# A minibinder against a Campylobacterales phosphoribosyltransferase domain

The target, a phosphoribosyltransferase domain-containing protein: MRCILCQKLSFFHICRGCQQSLLHPTPSLRILDGGFRVYSFYRYSEITPLLLTKHAYIGSFVYHILAENSLAPFAKKVTLQNPCEVVGIDDRPKGGYSHTAILAHALKSAMMRPRFGLLRAGNDITYAGKSLHFRQTHPREFRCGVEAGKSVILVDDIVTTGTTILEAANVVEKVGAIPLFAITLADAREI

The 63-residue starting binder: MKKKKIYKFKFEDYEVLAQRDGGIWIFSIFEGDKFFKIIVYPDSSVVETAEEAKEAFKKYFRR

This is the structural model for those sequences.
Amino acid sequence: MRCILCQKLSFFHICRGCQQSLLHPTPSLRILDGGFRVYSFYRYSEITPLLLTKHAYIGSFVYHILAENSLAPFAKKVTLQNPCEVVGIDDRPKGGYSHTAILAHALKSAMMRPRFGLLRAGNDITYAGKSLHFRQTHPREFRCGVEAGKSVILVDDIVTTGTTILEAANVVEKVGAIPLFAITLADAREI
Amino acid sequence: MKKKKIYKFKFEDYEVLAQRDGGIWIFSIFEGDKFFKIIVYPDSSVVETAEEAKEAFKKYFRR
């Protein structure tokens, strides 16, 4: 196949040369309202075209590459004493895959257990392009199947205002589980 | 969600942000400006000061 970035022949949808030259994840911490922590690896502008592949069939391969370059190494830097659930926010498949489930799976380790289907929006609203006021007055109404007492790491592709992540964390708390922090590929602050 | 107390302190060449939630410590550890690691540790003790958070960190970091 051809690399989607340089068009050279490659075994990967993003060739190793492009991965090495373009994919330099730098873990950074953002503290949301109320003290909830989100770790991200990129500014949104650094990988925008790659993030948008989630709307196409090749997105499953692109998100796998992004996760293996960032989330998988990051998982090795998290020390846990007890098993932890890893949950993609709103992981309902679209077009044959779930991009947040792919991200969550990359964190799989002895103490990190990816789960599927545990946290999904109860509405069908498209929030892209909506105002902050709209997002604040139209909650996602998450349904959460995490068991009480479990620790949870939340995963999403992008953090913007943090409203979605806080809504998800709040629902996790309401079912009696413990949301530790969230991880995203990118931080799109000011979009 | 409940407002979470965050403790900040230095230990050796590390900058540490410590947060306690639901009987669990979460330590974010930086070496200069670089992310180093996260430690999550259950702990039922009562902690109210940055010095108490630092003593808890010292106990768990050596593991």

The site combined the target's strand residues Arg37, Tyr39 and Val78 to Leu80 with nonpolar side chains such as Phe74, Leu180 and Phe181. The binder's fourth strand paired with the backbone of target Lys77 and Thr79, its second and third strands faced Arg37, and its N-terminal loop reached the helix bearing target Ala169 and Glu173.

All structures and binding outcomes here are predictions, with no affinity measurements behind them. Each trial mutated the incumbent, the best binder so far, and was compared with it.

## The sheet face and its flanks

Trial 1, I6L/Q19W/S28L, gave a far poorer predicted binder. Ile6 had rested on target Ile31, Gln19 had hydrogen-bonded to target Gly35 and Arg37, and Ser28 to target Arg37 and Tyr39. The mutant could not be placed reliably, perhaps because two polar partners of the arginine had become hydrophobic.

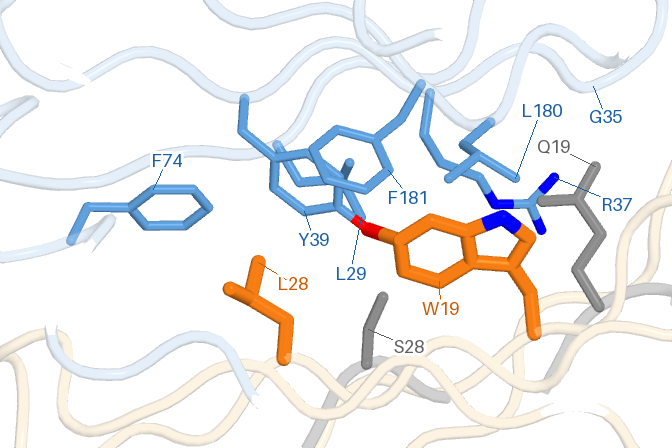
Q19W and S28L near target Arg37 and Tyr39, with old side chains gray, new ones orange and target residues blue. In every panel, a dashed line is a polar contact in that particular model; the discussion ignores those that don't recur across predictions.

With G22N/I26Q/Y41V in trial 2, the modelled interface improved, and this became the incumbent. Gln26 kept the isoleucine's packing on target Leu180 and hydrogen-bonded to that residue's backbone, although a bond to target Arg37 went. Val41 lay against target Gln81 as the tyrosine had, while binder Val40 extended the strand pairing to Gln81. Asn22 only grazed target Glu173 and Ile178. The new hydrogen bonds plausibly helped.

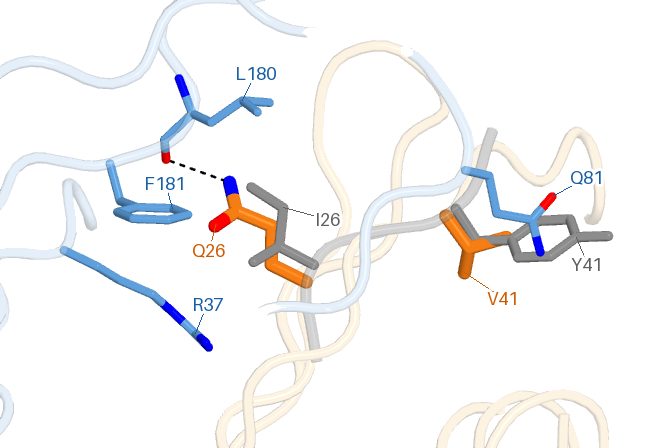
I26Q and Y41V with target Arg37, Gln81, Leu180 and Phe181.

Trial 3 introduced K4Q/F35W, and predicted affinity was much lower. Gln4 lost the lysine's backbone bond to target Gly34. Phe35 had nestled against target Pro27, Phe74 and Lys77, whereas Trp35 merely brushed Lys77, suggesting that the larger ring fitted badly.

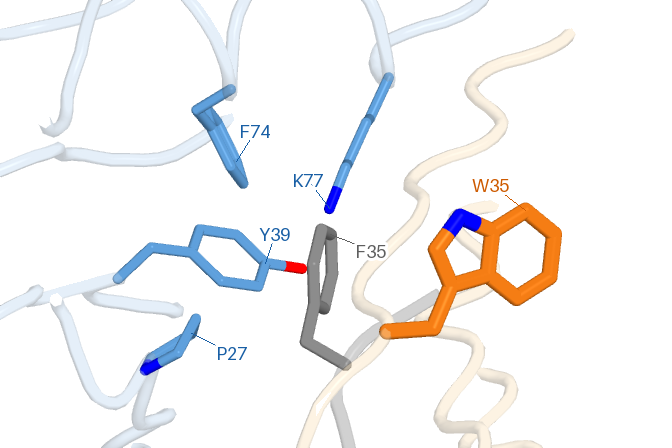
F35W beside target Pro27, Tyr39, Phe74 and Lys77.

In trial 4, M1L/Q26K/I39T, the modelled interface deteriorated sharply. Leu1 retained target Ala169 and added Phe36 and Asn170, Lys26 kept the glutamine's interactions with target Leu180 and added a backbone bond to Arg37, and binder residue 39 stayed marginal. These contacts do not explain the loss, though a lysine so near the arginine may have been repelled.

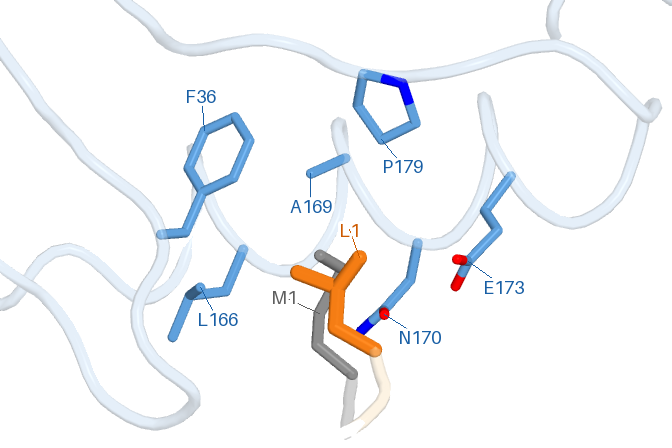
M1L among target Phe36, Ala169, Asn170 and Glu173.

The F35L/F36L/I38M mutant of trial 5 was predicted to bind more weakly. Leu35 reached target Tyr39 and exchanged packing on Lys77 for a backbone bond, while binder position 36 remained peripheral. Met38 preserved the strand pairing but traded target Phe74 for Phe181. With so much retained, the cause was unclear, though leucine may have filled the aromatic ring's place less well.

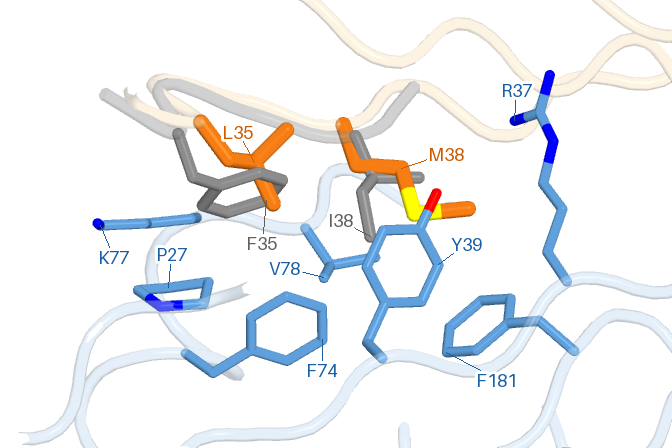
I38M and F35L against target Tyr39, Phe74, Lys77 and Phe181.

## The edge strand and the N-terminal loop

Trial 6, G23N/I38E, produced a better predicted binder and was carried forward. Like Ile38, Glu38 paired with the target strand and packed on Tyr39 and Val78. It traded target Phe74 for Phe181, and its carboxylate added a salt bridge to Arg37 and a hydrogen bond to Tyr39. Binder Leu17 meanwhile gave up its bond to Arg37 and settled on target Ile31. Since position 23 made no lasting contact either way, the glutamate was the likelier contributor.

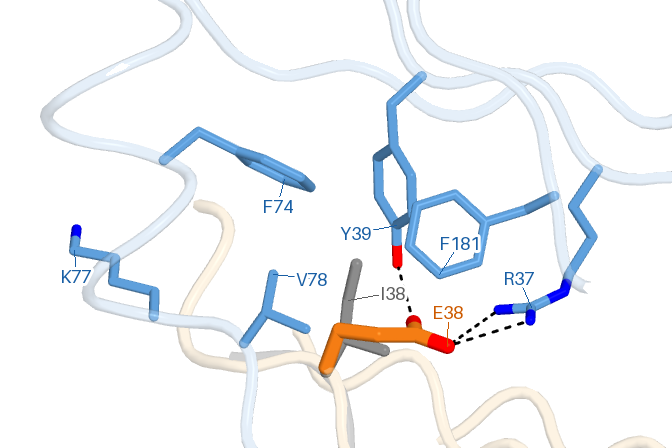
I38E facing target Arg37, Tyr39, Val78 and Phe181.

For K2F/F35Y/E38K, trial 7, predicted affinity was far lower, and no dependable binding mode emerged. Lys2 had scarcely met the target, but Phe35 had been well packed, and Lys38 put a positive charge where the partner of target Arg37 had been. Repulsion is a reasonable, unproven explanation.

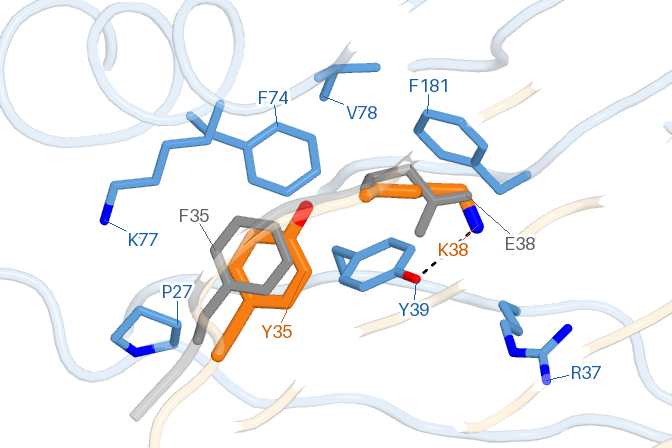
E38K and F35Y near target Arg37, Tyr39 and Phe74.

Trial 8, K4R/P42S, left predicted affinity about the same. Arg4 kept the backbone bond to target Gly34, shifted its packing from Gly35 to Phe36, formed a salt bridge with Glu173 and bonded to the backbone of Pro179 and Leu180. Ser42 replaced proline's packing on target Gln81 with hydrogen bonds to Gln81 and Asn82. The extra polar contacts brought no net gain, and the incumbent stayed.

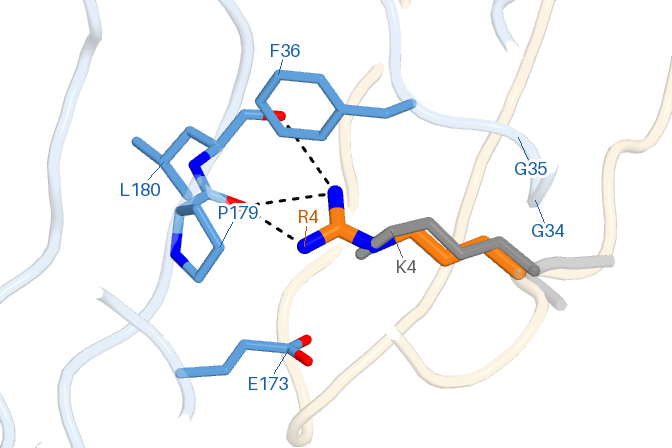
K4R with target Gly34, Phe36, Glu173, Pro179 and Leu180.

After N22Y/E38W/I39N in trial 9, the design was predicted to bind much more weakly and had no trustworthy placement. Asn22 had leaned on target Ile178, and Ile39 had hardly met target Thr79. Trp38 could not reproduce the glutamate's salt bridge, and its bulk may have crowded the paired strands.

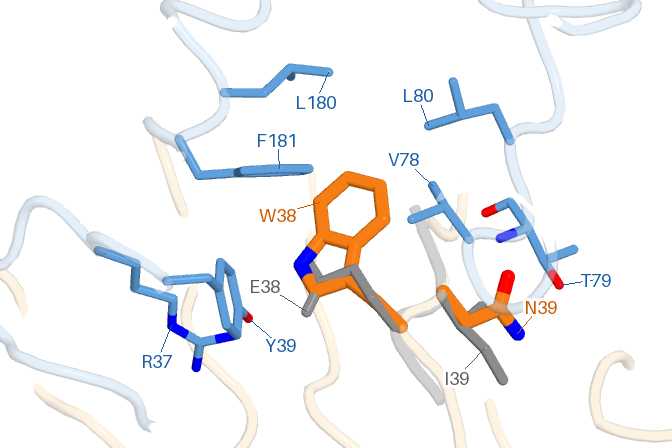
E38W and I39N near target Arg37, Tyr39 and Thr79.

Trial 10 tested K4R/K37A/P42M, and the modelled interface was about as good as before. Arg4 again reached target Phe36 and the Pro179 and Leu180 backbone, this time without the salt bridge. Binder position 37 remained at the fringe, and Met42 swapped packing on target Gln81 for a backbone bond. The incumbent was retained.

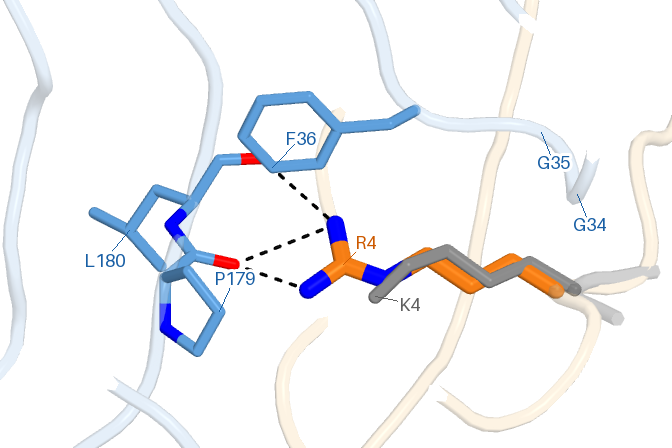
K4R beside target Gly34, Phe36, Pro179 and Leu180.

K4T/F35P/F36W made trial 11 a poorer predicted binder. Thr4 bonded to target Gly34, but the backbone-to-backbone link was gone. Pro35 moved toward target Ser28 and Leu29, abandoning Phe74 and Lys77, while Trp36 took up packing on Lys77. Binder Met1, Lys3 and Leu17 also lost contacts. Proline, lacking a backbone NH, may have distorted the strand.

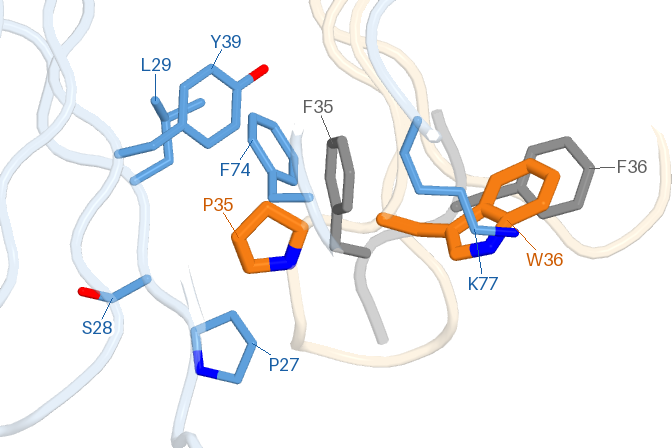
F35P and F36W along target Pro27, Leu29, Phe74 and Lys77.

Trial 12, M1Q/F35I/V40L, lowered predicted affinity greatly. Met1 had spanned target Phe36, Ala169, Asn170 and Glu173, but Gln1 held none of them, and binder Lys4 lost its backbone pairing. Ile35 exchanged packing on target Lys77 for a backbone bond. Leu40 reached target Phe181 but no longer paired with Gln81. Loosening at both the N-terminus and the strand's end could account for the result.

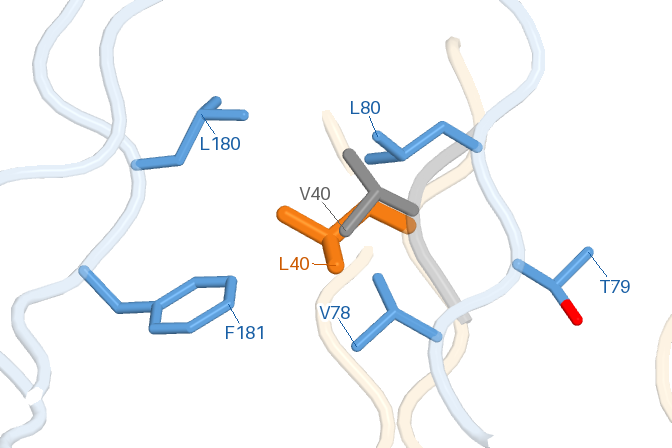
V40L against target Thr79, Leu80, Leu180 and Phe181.

## The inner strands and their turn

The modelled interface deteriorated markedly with L17E/Q26L/E38L in trial 13. Glu17 left target Ile31 to form a salt bridge with Arg37. Leu26 packed on target Phe181 but lost the glutamine's hydrogen bonds to Arg37 and Leu180. Leu38 kept the glutamate's packing and strand pairing without its bonds to target Arg37 and Tyr39. A salt bridge from elsewhere apparently could not make up for this polar network.

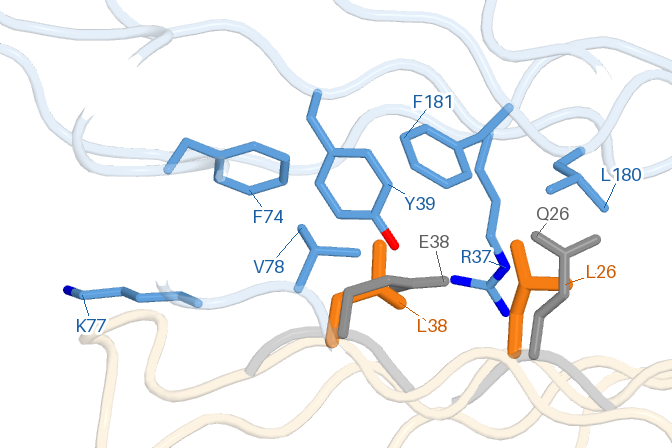
E38L and Q26L around target Arg37, Tyr39, Leu180 and Phe181.

Trial 14, K4R/D21V/A56L, was predicted to bind more tightly and became the incumbent. Arg4 once more added target Phe36 and the Pro179 and Leu180 backbone, while position 56 stayed off the interface. Val21 only skimmed target Ile178 and Pro179, but it removed an aspartate close to target Glu173, which now bonded to the backbone of binder Lys2. As K4R had brought no net gain in its earlier combinations, relief of charge repulsion is an appealing explanation, though it was never isolated.

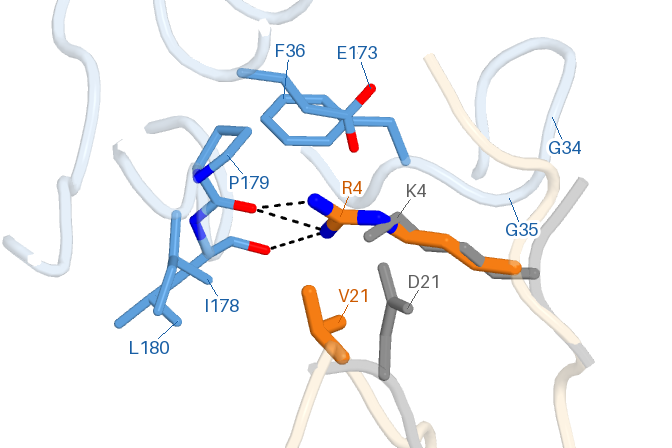
K4R and D21V near target Phe36, Glu173, Ile178 and Pro179.

In trial 15, L17W/V41K, predicted affinity was essentially unchanged, so the incumbent stood. Trp17 packed on target Leu29 in place of Ile31. Lys41 lay against target Gln81 as valine had, though binder Val40 lost its backbone bond there.

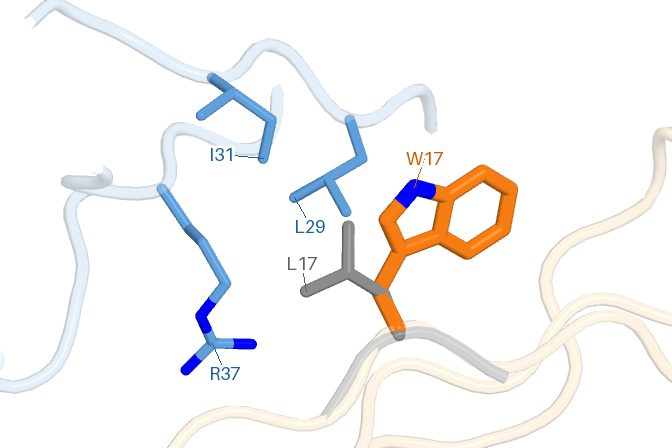
L17W beside target Leu29, Ile31 and Arg37.

## What the target wants

The best design came from trial 14 and carried K4R/D21V/G22N/G23N/I26Q/I38E/Y41V/A56L. It was a far better predicted binder than the start, with a confidently modelled interface.

Its sequence: MKKRKIYKFKFEDYEVLAQRVNNIWQFSIFEGDKFFKEIVVPDSSVVETAEEAKELFKKYFRR

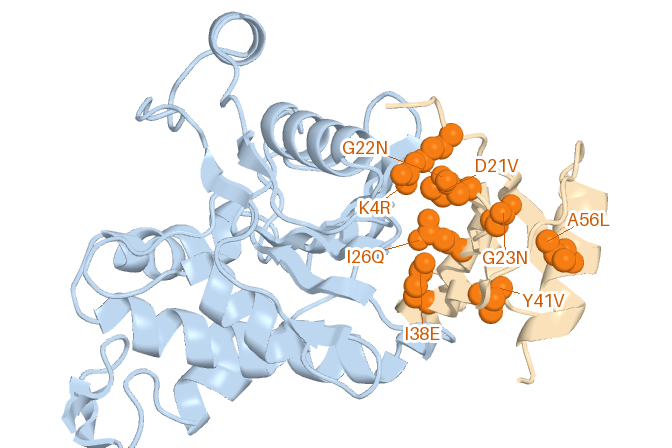
The final complex, with the target pale blue, the binder pale orange and side chains that differ from the start as orange spheres.

Because mutations came in groups, individual preferences remain inferences. The predictions favor an edge strand paired to target Lys77, Thr79 and Gln81 through binder positions 38 and 40, with a compact valine at 40. They favor polar partners around target Arg37 and Tyr39: binder Gln19, Gln26, Ser28 and a glutamate at 38 that both packs and supplies a countercharge.

On the flanks, they favor binder Phe35 against target Pro27 and Phe74, since every design replacing it fared worse, and Met1 against the target helix. Binder position 4 suits lysine or arginine with its backbone bonded to target Gly34, while positions 41 and 42 appear tolerant. They disfavor lysine at binder positions 26 and 38, exchanging the polar partners of target Arg37 for hydrophobic residues, and probably an acid at binder position 21 beside target Glu173.